# Designing a minibinder against a DUF1508 domain-containing protein

How can a helical binder cover a surface that mixes aromatic rings, aliphatic side chains, exposed backbone and charges of both signs? This site on a DUF1508 domain-containing protein from Nissabacter sp. SGAir0207 spreads all of these across strands, loops and a helix. Burying nonpolar surface is generally favorable, but polar groups that lose their water need new partners.

Target sequence: MNNFQIPYYYIYLGEDGGWHWRLMATNGDLIAISPEGYQTLPICEAKIRIMSKDASLAVSIGDKSYISKTAKSDNQE

Starting minibinder, 78 residues: SEEEELAAKAYRDTLIFHRAYLDYADENGPSKKIMREVNEFQRSVERGKLSAKEALEFIKKFLERIPGVKKEFEKLAA

Predicted starting complex, target first:
């Protein structure tokens, strides 16, 4: 059992000729995938950097039903 | 321990290998067979199907077959 101790991005060149990534959790679960194949490796890597930065800063928003439930959950923690 | 050292080497070399392959593939058009081989190796590592020794052996044999990736690997390992 090899375990990755931290989450990671796996980058690959797809058969479509595009560069793709997947984000893997510590437990091996798939968290996210690139929405499309990118034309070059540097573009793919830049998208990962943007995603990583924005994900760390993002907040959850939604419609009225989400906002009501989130307000209750935030009060609990 | 000797077991812990082998596992650490396999982990490090797998990361270096993957980066070396990406750098190679960015400059070259690897065949679909090569692309599938590398992707299957990574999947086997993720699923815990390879021991440290098996992973290192795959890397060693792959680098012997594909000198372009070996060159990139040696740059990164230096």
């Amino acid at each position: 059992m090899n375990n990755f101790q931290i989450p990671y991005y796996y980058i690959y060149l797809g058969e479509d000729g595009g560069w793709h990534w997947r984000l893997m959790a510590t437990n091996g679960d798939l968290i996210a995938i690139s929405p499309e194949g990118y034309q070059t490796l540097p573009i793919c890597e830049a998208k990962i950097r943007i995603m990583s930065k924005d994900a760390s800063l993002a907040v959850s928003i939604g419609d009225k039903s989400y906002i009501s439930k989130t307000a209750k959950s935030d009060n609990q923690e | 321990s000797e077991e812990e050292e082998l596992a650490a080497k396999a982990y490090r070399d797998t990361l270096i290998f993957h980066r070396a392959y990406l750098d190679y593939a960015d400059e070259n058009g690897p065949s679909k067979k090569i692309m599938r081989e590398v992707n299957e190796f990574q999947r086997s590592v993720e699923r815990g199907k390879l021991s440290a020794k098996e992973a290192l052996e795959f890397i060693k044999k792959f680098l012997e077959r594909i000198p372009g990736v070996k060159k990139e690997f040696e740059k990164l390992a230096a």

Every complex described here is a computed model, so the binding outcomes are predictions and nothing is measured. Each variant is made from the baseline, the best design so far, and its substitutions carry forward only if it improves on that baseline. Target residues are labelled as such, and all others belong to the binder.

## The binder's helices and the target's N-terminal segment

In the models, R36Q with V45A appears to be neutral for binding. Both lie on helix 2. The salt bridge from R36 to target E15 becomes a hydrogen bond, while alanine gives up valine's packing against target F4 and only grazes target M1 and N2. Glutamine may be an adequate polar partner here, although the two effects cannot be separated.

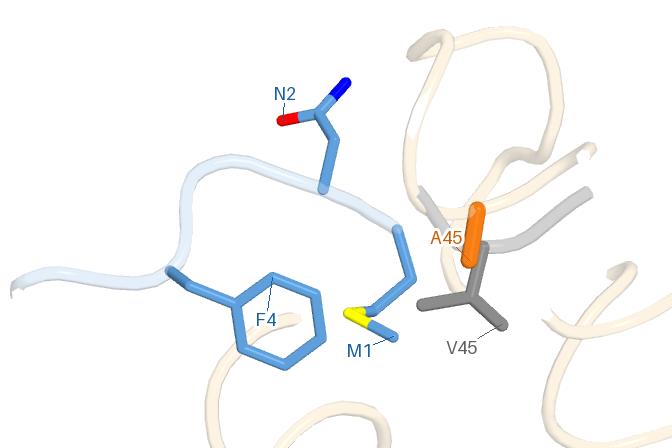
V45A near target M1, N2 and F4, with the old side chain gray, the new one orange and target residues blue. Throughout, dashed lines are the polar contacts of just the one model drawn; the description keeps to bonds found in a majority of the models.

Grafting T14A onto the baseline loosens its predicted grip. T14, on helix 1, has no steady contact with the target, yet the variant cannot be placed reliably against it. The contacts do not explain this result.

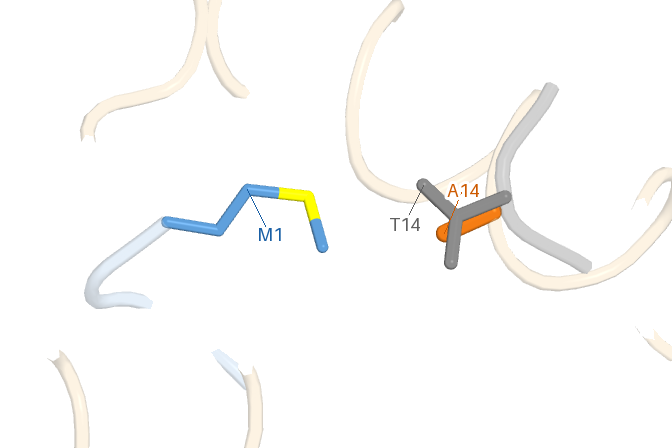
T14A, shown with target M1.

The variant combining Y11L and A55I, modelled with the target, is seemingly a stronger binder and becomes the baseline. On helix 1, leucine rests against target F4 as tyrosine did, while position 55 on helix 3 makes no lasting target contact with either side chain. Elsewhere, L15 now meets target F4, and V45 and E46 gain backbone hydrogen bonds with target N3. The smaller leucine may let this target loop settle closer, but neither substitution can take the credit alone.

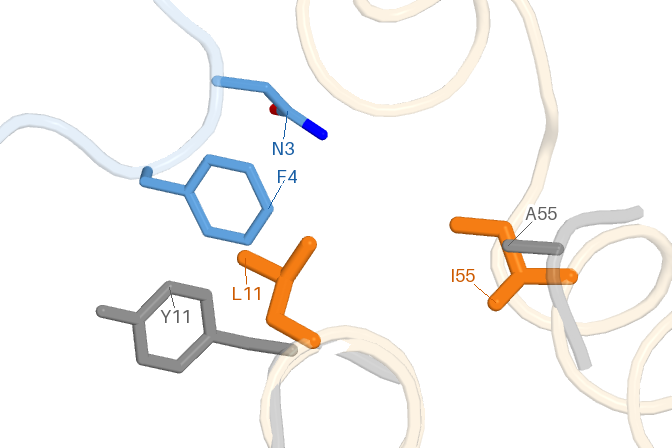
Y11L and A55I, shown with target N3 and F4.

## Helix 1 opposite the target's helix

Predicted binding after R19W with A25D is much weaker, and no dependable pose emerges. In the baseline, R19 forms a salt bridge with target E45 and A25 lies against target W19. Tryptophan cannot supply that charge pairing, and aspartate would bring a carboxylate up to an aromatic ring. Either change could be responsible.

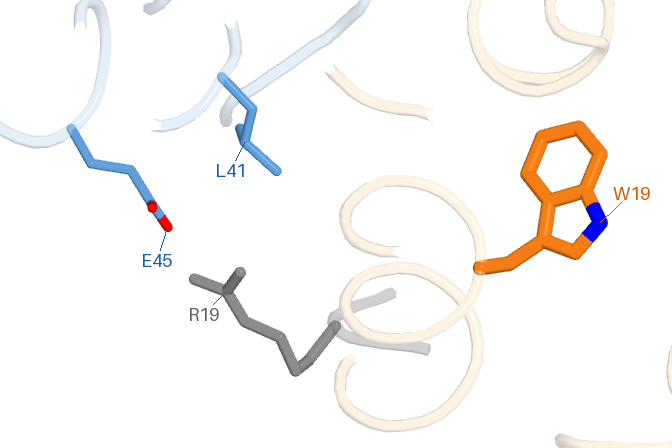
R19W laid onto the baseline's pose, beside target L41 and E45.

D26F is predicted to be strongly affinity-reducing. D26 packs against target L41, which might seem an inviting partner for phenylalanine, but the variant has no well-defined binding mode. The ring may be too bulky, or the position may need a polar group.

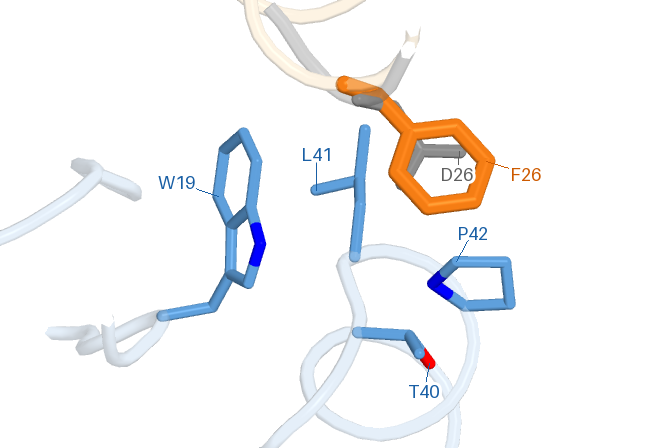
D26F among target W19, T40, L41 and P42.

## Helix 2 and the target's aromatic side chains

Introduce V45S and the result is a decline in predicted binding. Valine packs against target F4 and makes a backbone hydrogen bond with target N3, whereas serine merely brushes target N2 and N3. The hydrogen bond from N39 to target Y10 also goes, as does the packing of R43 against target R22. Alanine was tolerated alongside R36Q, so the cost may reflect serine's polarity, or a greater dependence on this position now that target N3 is engaged.

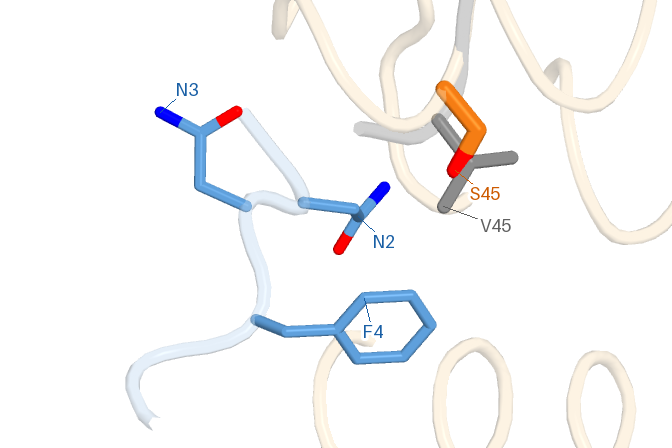
V45S beside target N2, N3 and F4.

According to the models, Q42G appears to boost binding, and it joins the baseline. Glutamine leans on target Y10, which glycine scarcely reaches. H18 also loses its packing with target I11, N39 its hydrogen bond to target Y10, and E46 its packing with target F4. These losses do not explain a gain, though removing the side chain might relieve crowding at the tyrosine.

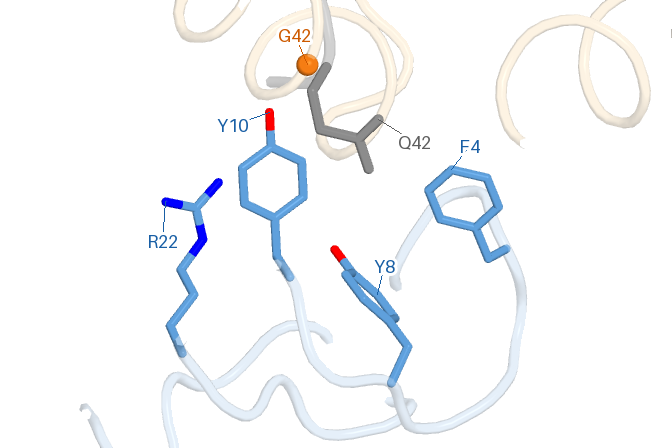
Q42G with target F4, Y8, Y10 and R22.

Adding E46L to the baseline greatly loosens its predicted hold, leaving its placement uncertain. E46 forms a salt bridge with target R22, hydrogen-bonds to target Y8, packs against target Y8 and Y10, and pairs backbone to backbone with target N3. Leucine could in principle pack against the rings, so the missing carboxylate is the likely cause.

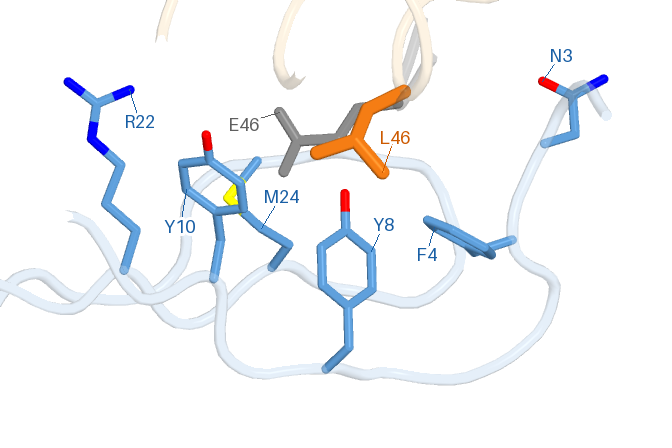
E46L with target N3, F4, Y8, Y10, R22 and M24.

## Around the target's glutamates

Modelled in complex, the variant carrying R19N and R36Q is seemingly a far weaker binder, with no convincing pose. In the baseline, R19 pairs with target E45 and R36 with target E15. Shorter, neutral amides can preserve neither salt bridge. The earlier tolerance of R36Q casts suspicion on R19N, but the baseline has since changed and neither substitution is isolated.

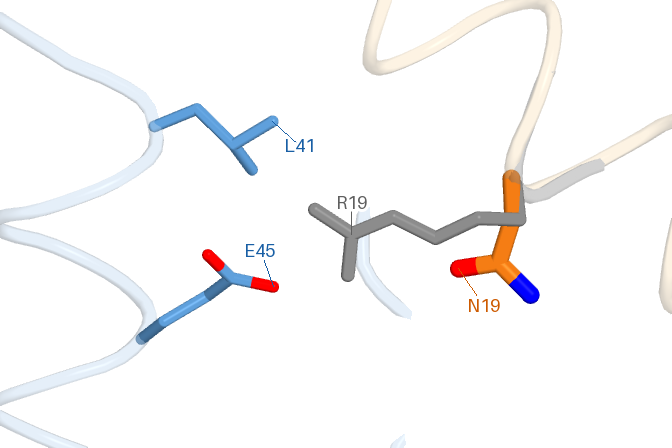
R19N laid onto the baseline's pose, near target L41 and E45.

Computed binding after R36A alone is far weaker, and the complex becomes ill-defined. Arginine offers target E15 both packing and an opposite charge, and a methyl group is unlikely to replace either. Since glutamine kept a hydrogen bond in the first variant, the requirement may be a polar side chain long enough to reach the glutamate.

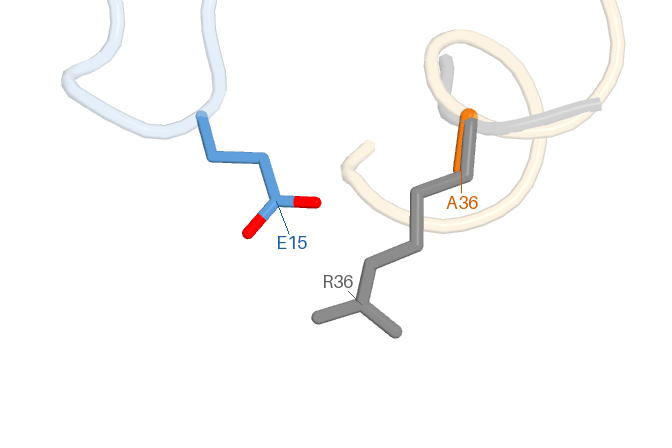
R36A overlaid on the baseline's pose, opposite target E15.

The prediction for N39S is a sharp reduction in affinity. N39, on helix 2, sits against target Y12, while the serine variant finds no trustworthy orientation. Serine is probably too short to stand in for the amide.

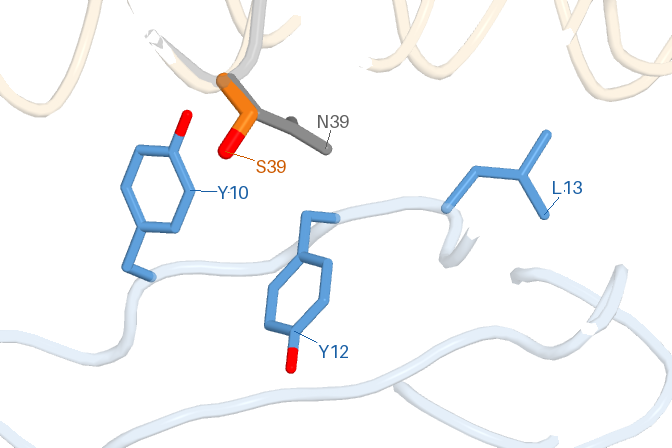
N39S overlaid on the baseline's pose, with target Y10, Y12 and L13.

Introduce M35I and what you get is an improvement in predicted binding, which is carried forward. Methionine on helix 2 contacts target L13, and isoleucine contacts both target L13 and E15. N39 gains a hydrogen bond to the backbone of target L13, although L15 leaves target F4. The branched, less flexible side chain may seat the helix better against this strand.

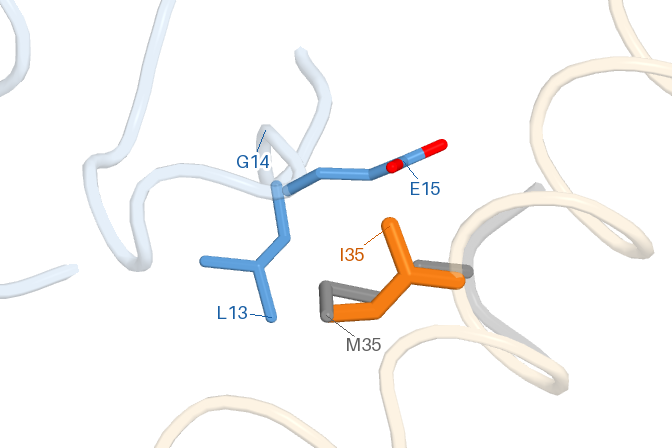
M35I beside target L13, G14 and E15.

## The surface around target W19

In the models, A25G appears to compromise binding severely. Alanine's methyl group touches target W19, and without it the binder has no settled position. Lost nonpolar packing would fit both this result and the variant containing A25D, though glycine may also destabilize helix 1.

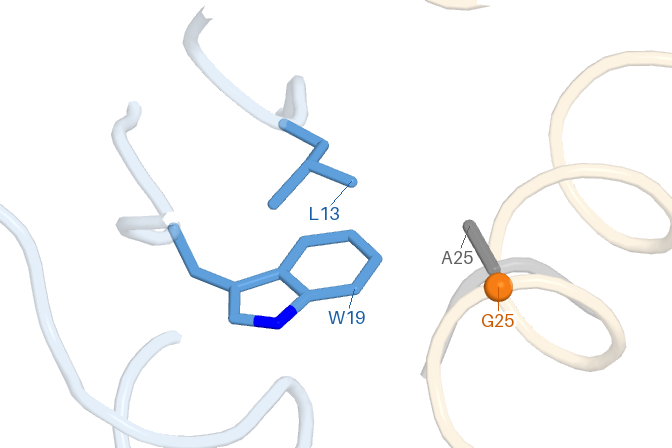
A25G laid onto the baseline's pose, near target L13 and W19.

Grafting L22F onto the baseline drastically weakens its expected grip, and no reliable complex results. From helix 1, L22 nestles among target I11, W19 and L41. Phenylalanine is also hydrophobic, which suggests that the difficulty is its larger, flatter shape.

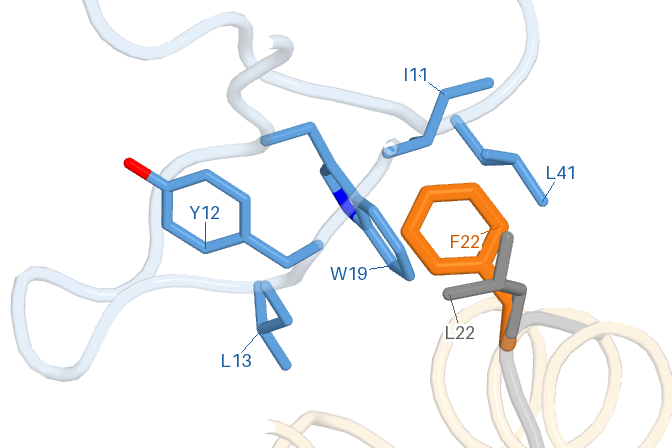
L22F laid onto the baseline's pose, among target I11, Y12, L13, W19 and L41.

## Beside target R22 and L41

The variant with G42N and R43K, modelled with the target, is seemingly a much weaker binder. Where glycine hardly met target Y10, asparagine packs and hydrogen-bonds with it. R43 lies against target R22 despite their like charges, as guanidinium groups can, whereas lysine only skims it. V45 and E46 both lose their backbone hydrogen bonds with target N3. Renewed bulk at 42, lost arginine packing or both may shift helix 2.

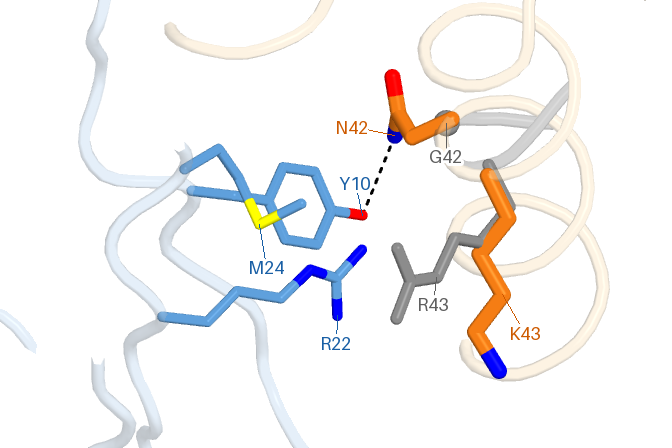
G42N and R43K with target Y10, R22 and M24.

Predicted binding after D23W is about the same, so the baseline stands. Aspartate and tryptophan alike make only glancing contact with target L41, suggesting that this helix 1 position lies at the margin of the interface.

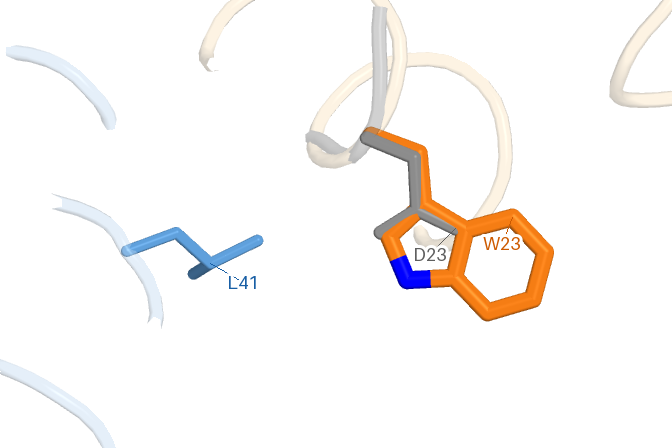
D23W near target L41.

## The whole interface

The best design carries Y11L, M35I, Q42G and A55I. It is predicted to bind far better than the starting design, and its interface is modelled with confidence.

Final sequence: SEEEELAAKALRDTLIFHRAYLDYADENGPSKKIIREVNEFGRSVERGKLSAKEILEFIKKFLERIPGVKKEFEKLAA

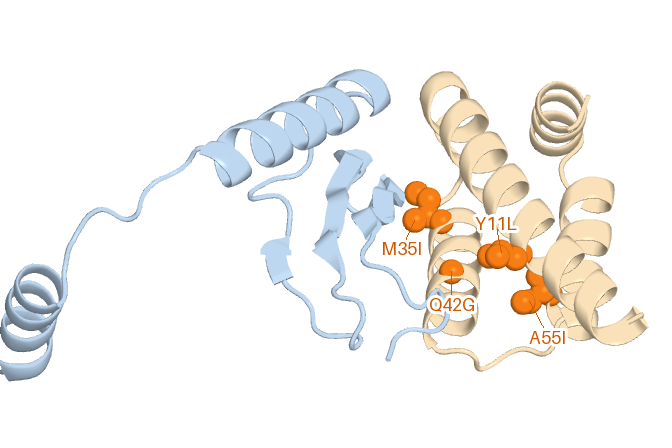
The final complex, with the target pale blue, the binder pale orange and side chains that differ from the start as orange spheres.

The predictions favor nonpolar side chains of closely matched size: leucine at 22 among target I11, W19 and L41, alanine at 25 against target W19, and isoleucine at 35 against target L13. Near the target's N-terminal segment, they favor valine over serine at 45 and support leucine at 11, although that was tested only with A55I.

Among polar positions, they favor arginine at 19 and 36 for target E45 and E15, asparagine at 39 for target Y12 and the neighboring backbone, and glutamate at 46 for target Y8 and R22. Glycine at 42 with arginine at 43 is the best combination tried there. H18 hydrogen-bonds to the backbone of target I11, but its importance is untested.

The models argue against phenylalanine at 22 or 26, against trimming side chains at 14, 25, 36 or 39 to very small ones, and against exchanging salt bridges for hydrophobic bulk. They also suggest judging any new contact by what happens around it, particularly to the backbone hydrogen bonds with target N3.